Designing a minibinder against profilin

An arginine on one strand of profilin, an actin-binding protein, stands out in this site: its long, positively charged side chain lies between an exposed phenylalanine and an acidic loop. Structures and changes in binding described here all come from computation, and none has been measured.

Target sequence: MLAEPRSGQQRVPQALRLPPPASPRQPEPSPWPQQQPREHPSSSAMAGWNAYIENLMADGMCQDAAIVGYKDSPSVWAAVPGKTFVNITPAEVGTLVGKDRSSFFVNGLTLGGQKCSVIRDSMMQEGDFTMDLRTKSSCGAPTFNITVTLTTKTLVLLMGKEGIHGGTINKKCHEMASHLRRSQY

Starting binder, 67 residues: NEIEEFLEELFEKFDFDEDDEDDEEFKEYKRDLIDYYKNDLEKFKSLEEAKRIISKQVTGYIKFMRQ

Backbone model:
Amino acid sequence: MLAEPRSGQQRVPQALRLPPPASPRQPEPSPWPQQQPREHPSSSAMAGWNAYIENLMADGMCQDAAIVGYKDSPSVWAAVPGKTFVNITPAEVGTLVGKDRSSFFVNGLTLGGQKCSVIRDSMMQEGDFTMDLRTKSSCGAPTFNITVTLTTKTLVLLMGKEGIHGGTINKKCHEMASHLRRSQY
Amino acid sequence: NEIEEFLEELFEKFDFDEDDEDDEEFKEYKRDLIDYYKNDLEKFKSLEEAKRIISKQVTGYIKFMRQ
């Protein structure tokens, strides 16, 4: 006998236990999220990707997060509204995934117009796939650590709050990207 | 450790002045770099490869900061 408790919110969702089959109350498992992951998801389809942004932001350590498609016509699939990563451009994506892995150490780069220095690049390294950056301040304002992680179809970007250690941001970003890779993303 | 020692020697080559040493971004860069590589050494095929890659990246960063 299976009945939801009257509240229902305390139960573990069935989809988390049974990747191939799904309960009637939850979406069926698929090789991709409920959005259209191959191309630029529509705004109405971004609801599933926004859940990943909420997950990344939930512990209060981060101030910005985004998931960005980098293939063909790069675009932001989801991001924290009103922040920096929502404004990432195709040219900026091209720099992140480009073959030239050295010029950005000397020149820096921008993300949503925010100037950044590149600390470390292992984005093309199997088992790592991460790139670590720090925002550049032009007027003594605080700076923040950023990690960018490459998945099969996306870039996952995460920016820490003031004082949050870069290693913490790197681990968090890498774990989400590993999850997406296991889900074919 | 060996990477920490290498990084300290590498930073000494760049002859930083007081403004560089007091720059919060530079302080954070040095801390972050040590932390990232202290735990990632096994991802390189050899210590010499690690030193070569890190030297290139640090050289680029220092040029960036001095522009």

That arginine is the target's Arg120. In the starting model, binder helix 3 lays Tyr36 and Tyr37 against it and pairs Asp40 with it, while Glu28 and Asp32 form salt bridges with the target's Arg134. Helix 4 lies along the target's Phe105, Val106 and Ser117. Each candidate is compared with the baseline, the best design up to that point.

Q57D, in helix 4, is predicted to be severely damaging. The binder's Gln57 packs against the target's Phe105, whereas the aspartate version has no reliable docked arrangement. A shorter, charged side chain is probably a poor partner for an aromatic face. The mutation is dropped.

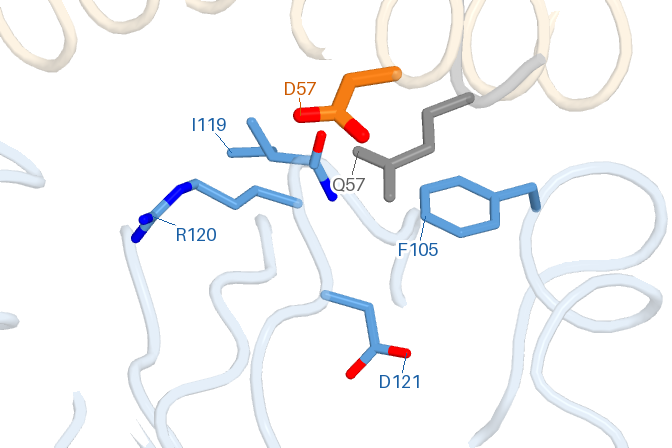
Q57D beside target Phe105, Ile119, Arg120 and Asp121, with the old side chain gray, the new one orange and target residues blue. Each close-up shows one of several predicted models, with close polar atoms joined by dashes; some don't hold up in repeat predictions, and the text doesn't count them.

Q57M, Y61F and K63Q, all in helix 4, are together computed to be highly unfavorable. Met57 keeps the contact with the target's Phe105 and adds Arg120, Phe61 still meets Ser117, and Gln63 still meets Val106. These preserved contacts do not explain the loss, and the starting design remains the baseline.

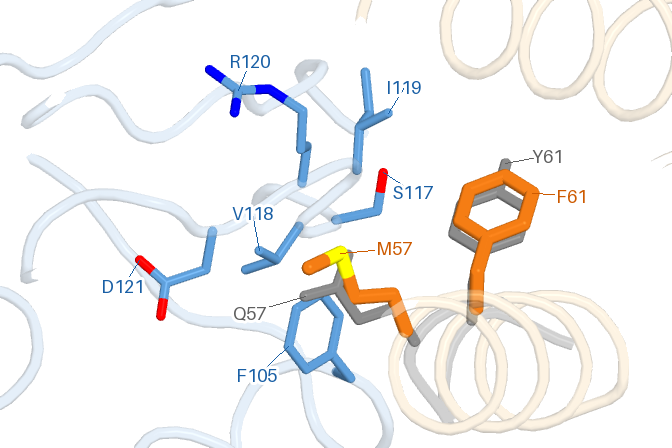
Q57M and Y61F with target Phe105, Ser117 and Arg120.

Y36A in helix 3, with G60I and F64V in helix 4, is predicted to destabilize the complex greatly. No dependable binding mode emerges. In the baseline, Tyr36 spans the target's Ile119, Arg120, Asp132, Gly166, Gly167 and Asn170, Phe64 covers a patch including Val106, Ser117 and Lys136, and Gly60 only grazes Phe105 and Val106. Lost aromatic packing or crowding at position 60 could each contribute. All are set aside.

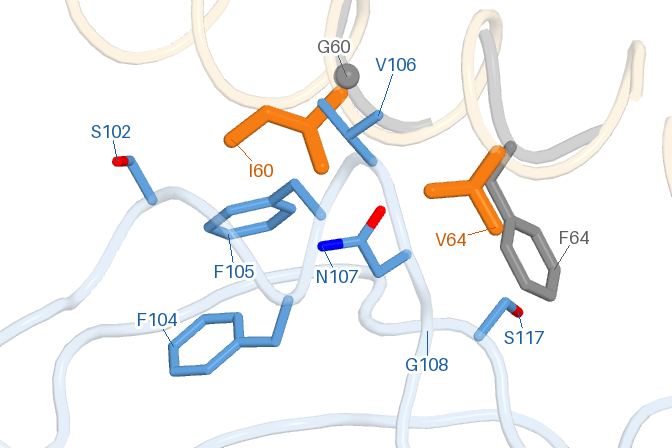
F64V and G60I laid onto the earlier design's pose, near target Phe105, Val106 and Ser117.

E24K, a charge reversal in helix 3, is computed to be unfavorable. Neither side chain touches the target consistently, but the binder's Glu28 stops packing on Arg134 and Asp32 loses its hydrogen bond to Asn145. The effect seems indirect, perhaps because the target is basic nearby. Glu24 stays.

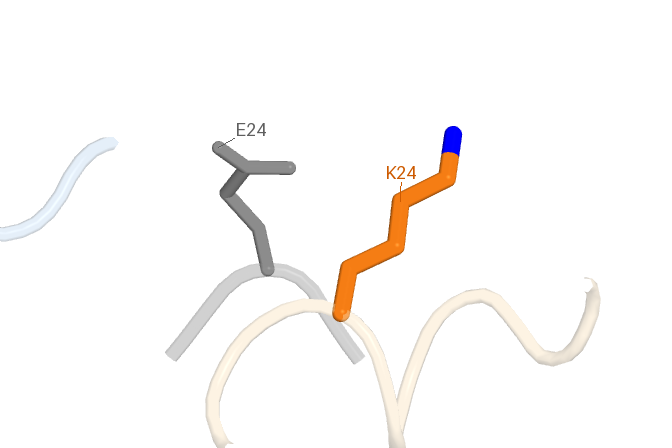
E24K, with no target residue close enough to be drawn.

Y61F on its own is predicted to be damaging. Both rings pack from helix 4 onto the target's Ser117, and the binder's Asp35 even gains a hydrogen bond to the backbone of Gly167. The hydroxyl appears to matter, though the contacts do not show why. Tyr61 is retained.

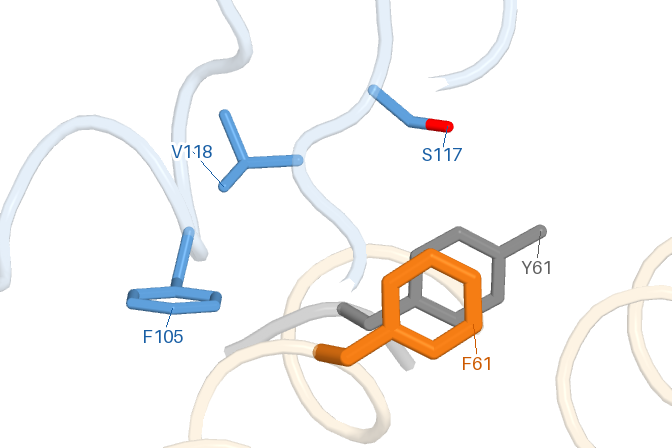
Y61F with target Phe105, Ser117 and Val118.

G60A, in helix 4, is predicted to destabilize the complex sharply. Glycine just brushes the target's Phe105 and Val106, and with alanine the binder no longer docks convincingly. Although alanine usually suits a helix better, there is probably no room here for even a methyl group, which would also fit the earlier isoleucine result. Gly60 stays.

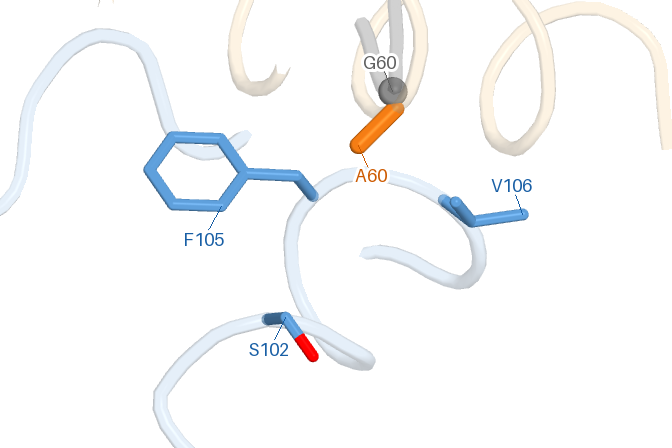
G60A laid onto the earlier design's pose, next to target Ser102, Phe105 and Val106.

E25A and K43R in helix 3, with F64M in helix 4, are predicted to be highly advantageous. Ala25 gives up a salt bridge to the target's Lys136. Arg43 keeps the lysine's salt bridge with Asp128 and, though likewise close to the positive Arg120, adds packing on Gly127 and His174 and a hydrogen bond to Asn170. Its broad guanidinium group plausibly serves more partners than an amine can. Met64 trades the phenylalanine's wide patch for just Phe105 and Val106.

The binder also shifts. Its Asp35 now hydrogen-bonds to the backbone of the target's Gly166 and Gly167, and Leu33 meets Arg120, while Gln57 leaves Phe105 and Asp32 lets go of Asn145. This comparison cannot apportion the credit, and all three mutations enter the baseline.

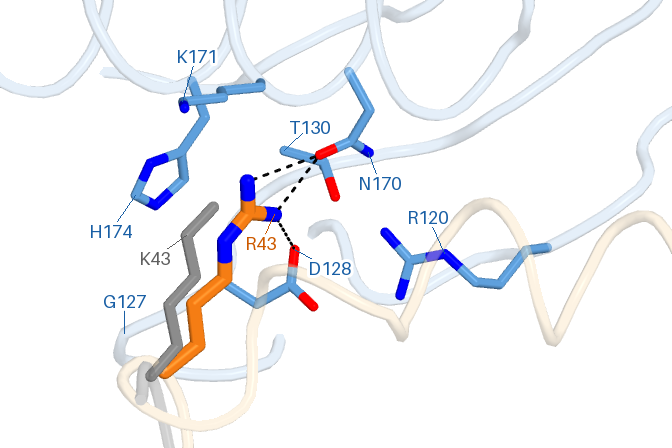
K43R with the old binder laid onto the new pose, among target Arg120, Asp128, Asn170 and His174.

E28G in helix 3, with Y61F and M65I in helix 4, is computed to be strongly unfavorable. Gly28 forfeits the salt bridge to the target's Arg134, and Ile65 loses the methionine's contact with Phe105, although Phe61 still packs on that ring as Tyr61 now does. Glycine and branched isoleucine may also weaken their helices. With the cause unresolved, the baseline stands.

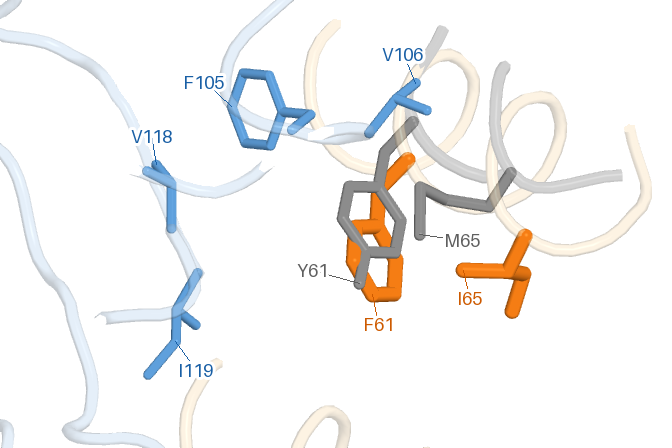
Y61F and M65I near target Phe105, Val106 and Ile119.

D32S and Y36K in helix 3, with Q57R in helix 4, are predicted to be very damaging. The binder adopts a different pose. Ser32 lacks the aspartate's contacts with the target's Ile119 and Arg134, and Lys36 leaves the tyrosine's seat for a spot near the like-charged Arg182. Arg57 exchanges hydrogen bonds to Ser122 and the Asp121 backbone for contacts with Asp128, Asn170 and His174, close to Arg120. Adding positive charge may disrupt the fit to this arginine-bearing face. None is kept.

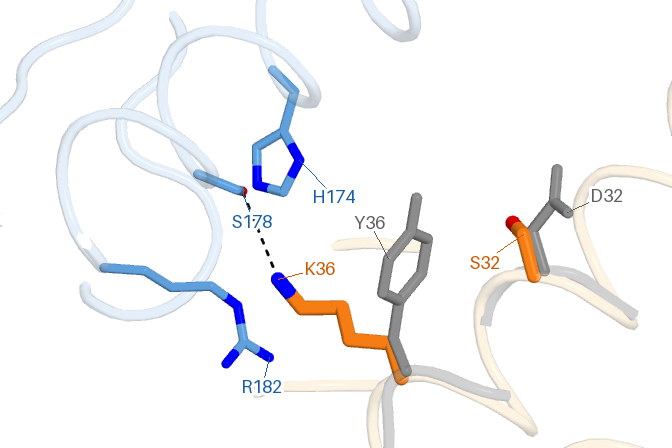
Y36K and D32S with the old binder laid onto the new pose, alongside target His174, Ser178 and Arg182.

N39I, in helix 3, is computed to be unfavorable. Asn39 has no persistent partner, while isoleucine packs on the target's Gly167, Asn170 and Lys171. The binder shifts, gaining hydrogen bonds from Asp32 to Asn145 and the Gly166 backbone, but losing Asp35's backbone bonds and Leu33's contact with Arg120. Hydrophobic bulk on this polar surface seems to displace more than it adds, so Asn39 remains.

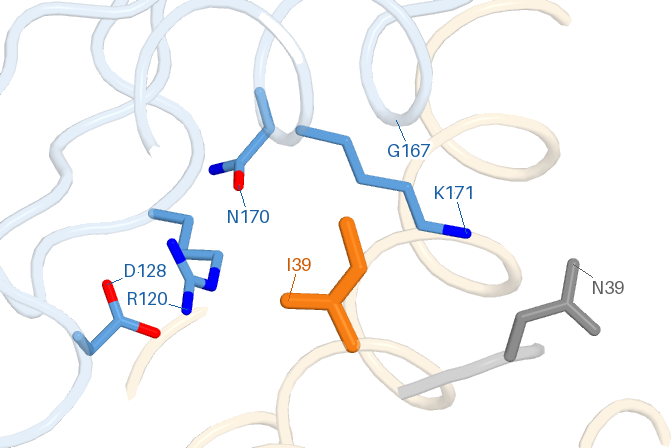
N39I with the old binder laid onto the new pose, beside target Gly167, Asn170 and Lys171.

Y29F, also in helix 3, is predicted to stabilize the complex. Tyr29 packs on the target's Ile119, yet phenylalanine makes no lasting target contact. As the binder shifts, Asn39 forms hydrogen bonds to Asn170 and the Gly167 backbone, and Asp40 regains its salt bridge with Arg120. Contacts from Leu33 to Arg120, Gln57 to Asp121 and Met64 to Val106 lapse. The benefit probably comes from reseating the helix, and Phe29 joins the baseline.

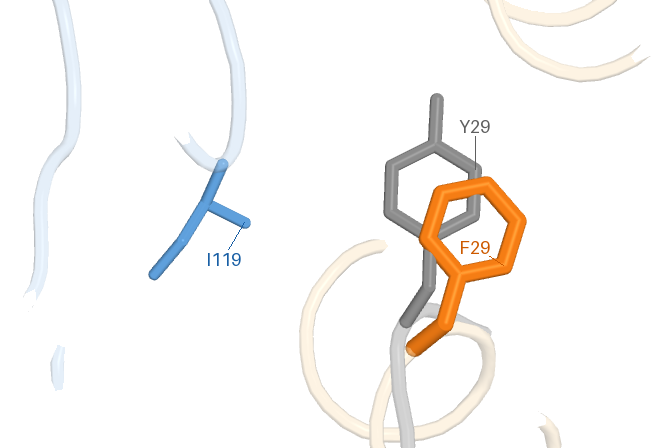
Y29F next to target Ile119.

E28Q and Y36F in helix 3, with I53Y in helix 4, are predicted to destabilize the complex severely. No trustworthy pose results. The mutations remove the charge that pairs with the target's Arg134, strip the hydroxyl from the ring beside Asp132 and Asn170, and enlarge the side chain resting on Gln125. Any of these could be responsible, and none is adopted.

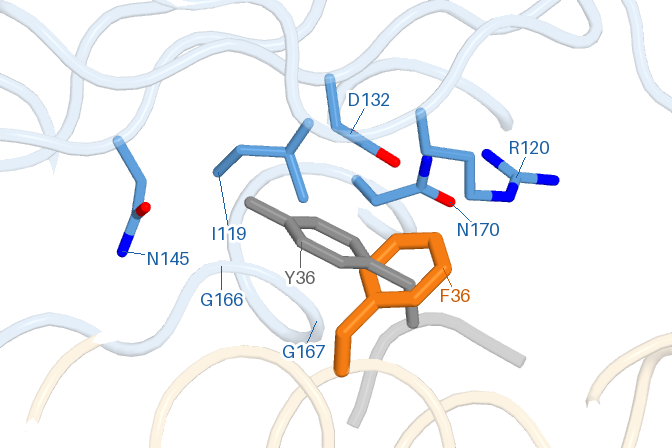
Y36F among target Ile119, Arg120, Asp132 and Asn170.

K38E in helix 3, with I53Y and M64F in helix 4, is computed to be very unfavorable. The binder's placement becomes uncertain. Lys38 has no regular target partner, whereas Ile53 rests on the target's Gln125 and Met64 on Phe105. Rigid rings may fit those spots poorly, but their separate effects are unknown here. The baseline is unchanged.

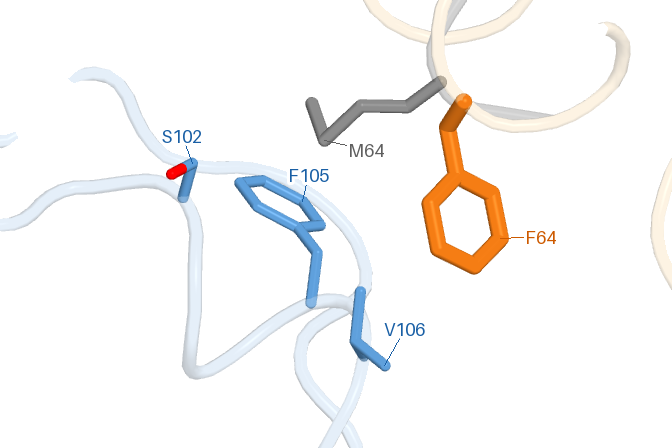
M64F laid onto the earlier design's pose, near target Ser102, Phe105 and Val106.

R43Q in helix 3, with I53K and Y61L in helix 4, is predicted to be heavily damaging. Again there is no credible docked structure. Glutamine cannot reproduce Arg43's salt bridge with the target's Asp128, and lysine brings a charge to the Gln125 contact. Leucine lacks the ring and hydroxyl of Tyr61, which in this baseline packs on Phe105 and Arg120 and hydrogen-bonds to the Asp121 backbone. The set is rejected with no single cause identified.

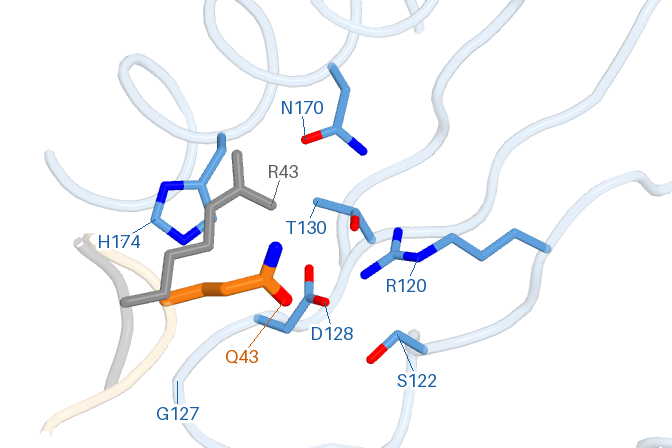
R43Q laid onto the earlier design's pose, with target Arg120, Asp128, Asn170 and His174.

M64F alone, restoring the original helix 4 residue, is computed to be strongly unfavorable. Phenylalanine touches the target's Val106 as well as the Phe105 that methionine meets, so lost contact is not the explanation. In the shifted pose, a flexible side chain probably fits against Phe105 better than a rigid ring. Met64 is kept.

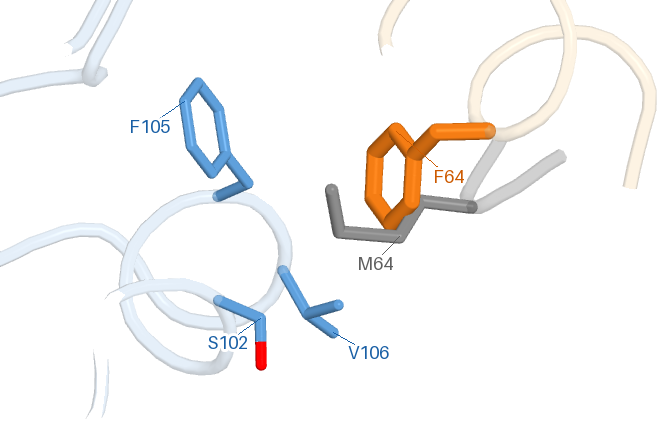
M64F with target Ser102, Phe105 and Val106.

The best design overall carries E25A, Y29F, K43R and F64M. It is predicted to bind far better than the starting binder, with a confidently modelled interface.

Final sequence: NEIEEFLEELFEKFDFDEDDEDDEAFKEFKRDLIDYYKNDLERFKSLEEAKRIISKQVTGYIKMMRQ

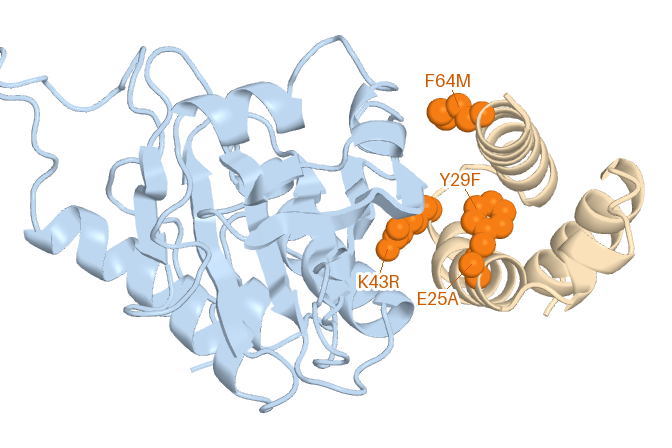
The whole final complex, with the target pale blue, the binder pale orange and side chains that differ from the start as orange spheres.

For this target, the predictions favor a largely acidic and polar helix 3 built around Tyr36, which packs with Tyr37 against the target's Arg120. Binder Glu28 and Asp32 pair with Arg134, Asp40 with Arg120, and Arg43 with Asp128. Asp35 and Asn39 supply hydrogen bonds around the target's Gly166, Gly167 and Asn170, and phenylalanine is preferred to tyrosine at binder position 29. On helix 4, the predictions favor Tyr61 and flexible Met64 against Phe105, glycine at 60, neutral Gln57 near Ser122, and Ile53 on Gln125. Support for positions 28, 32, 36, 43 and 53 comes from modelled contacts and combined mutations, so it is less direct, and positions 35, 37 and 40 rest on contacts alone.

The predictions argue against adding a side chain at binder position 60, placing aspartate at 57, lysine at 24 or isoleucine at 39, removing the Tyr61 hydroxyl, and restoring phenylalanine at 64 in the shifted pose. Added packing alone is a poor guide here, so each mutation is best judged by how it seats both helices.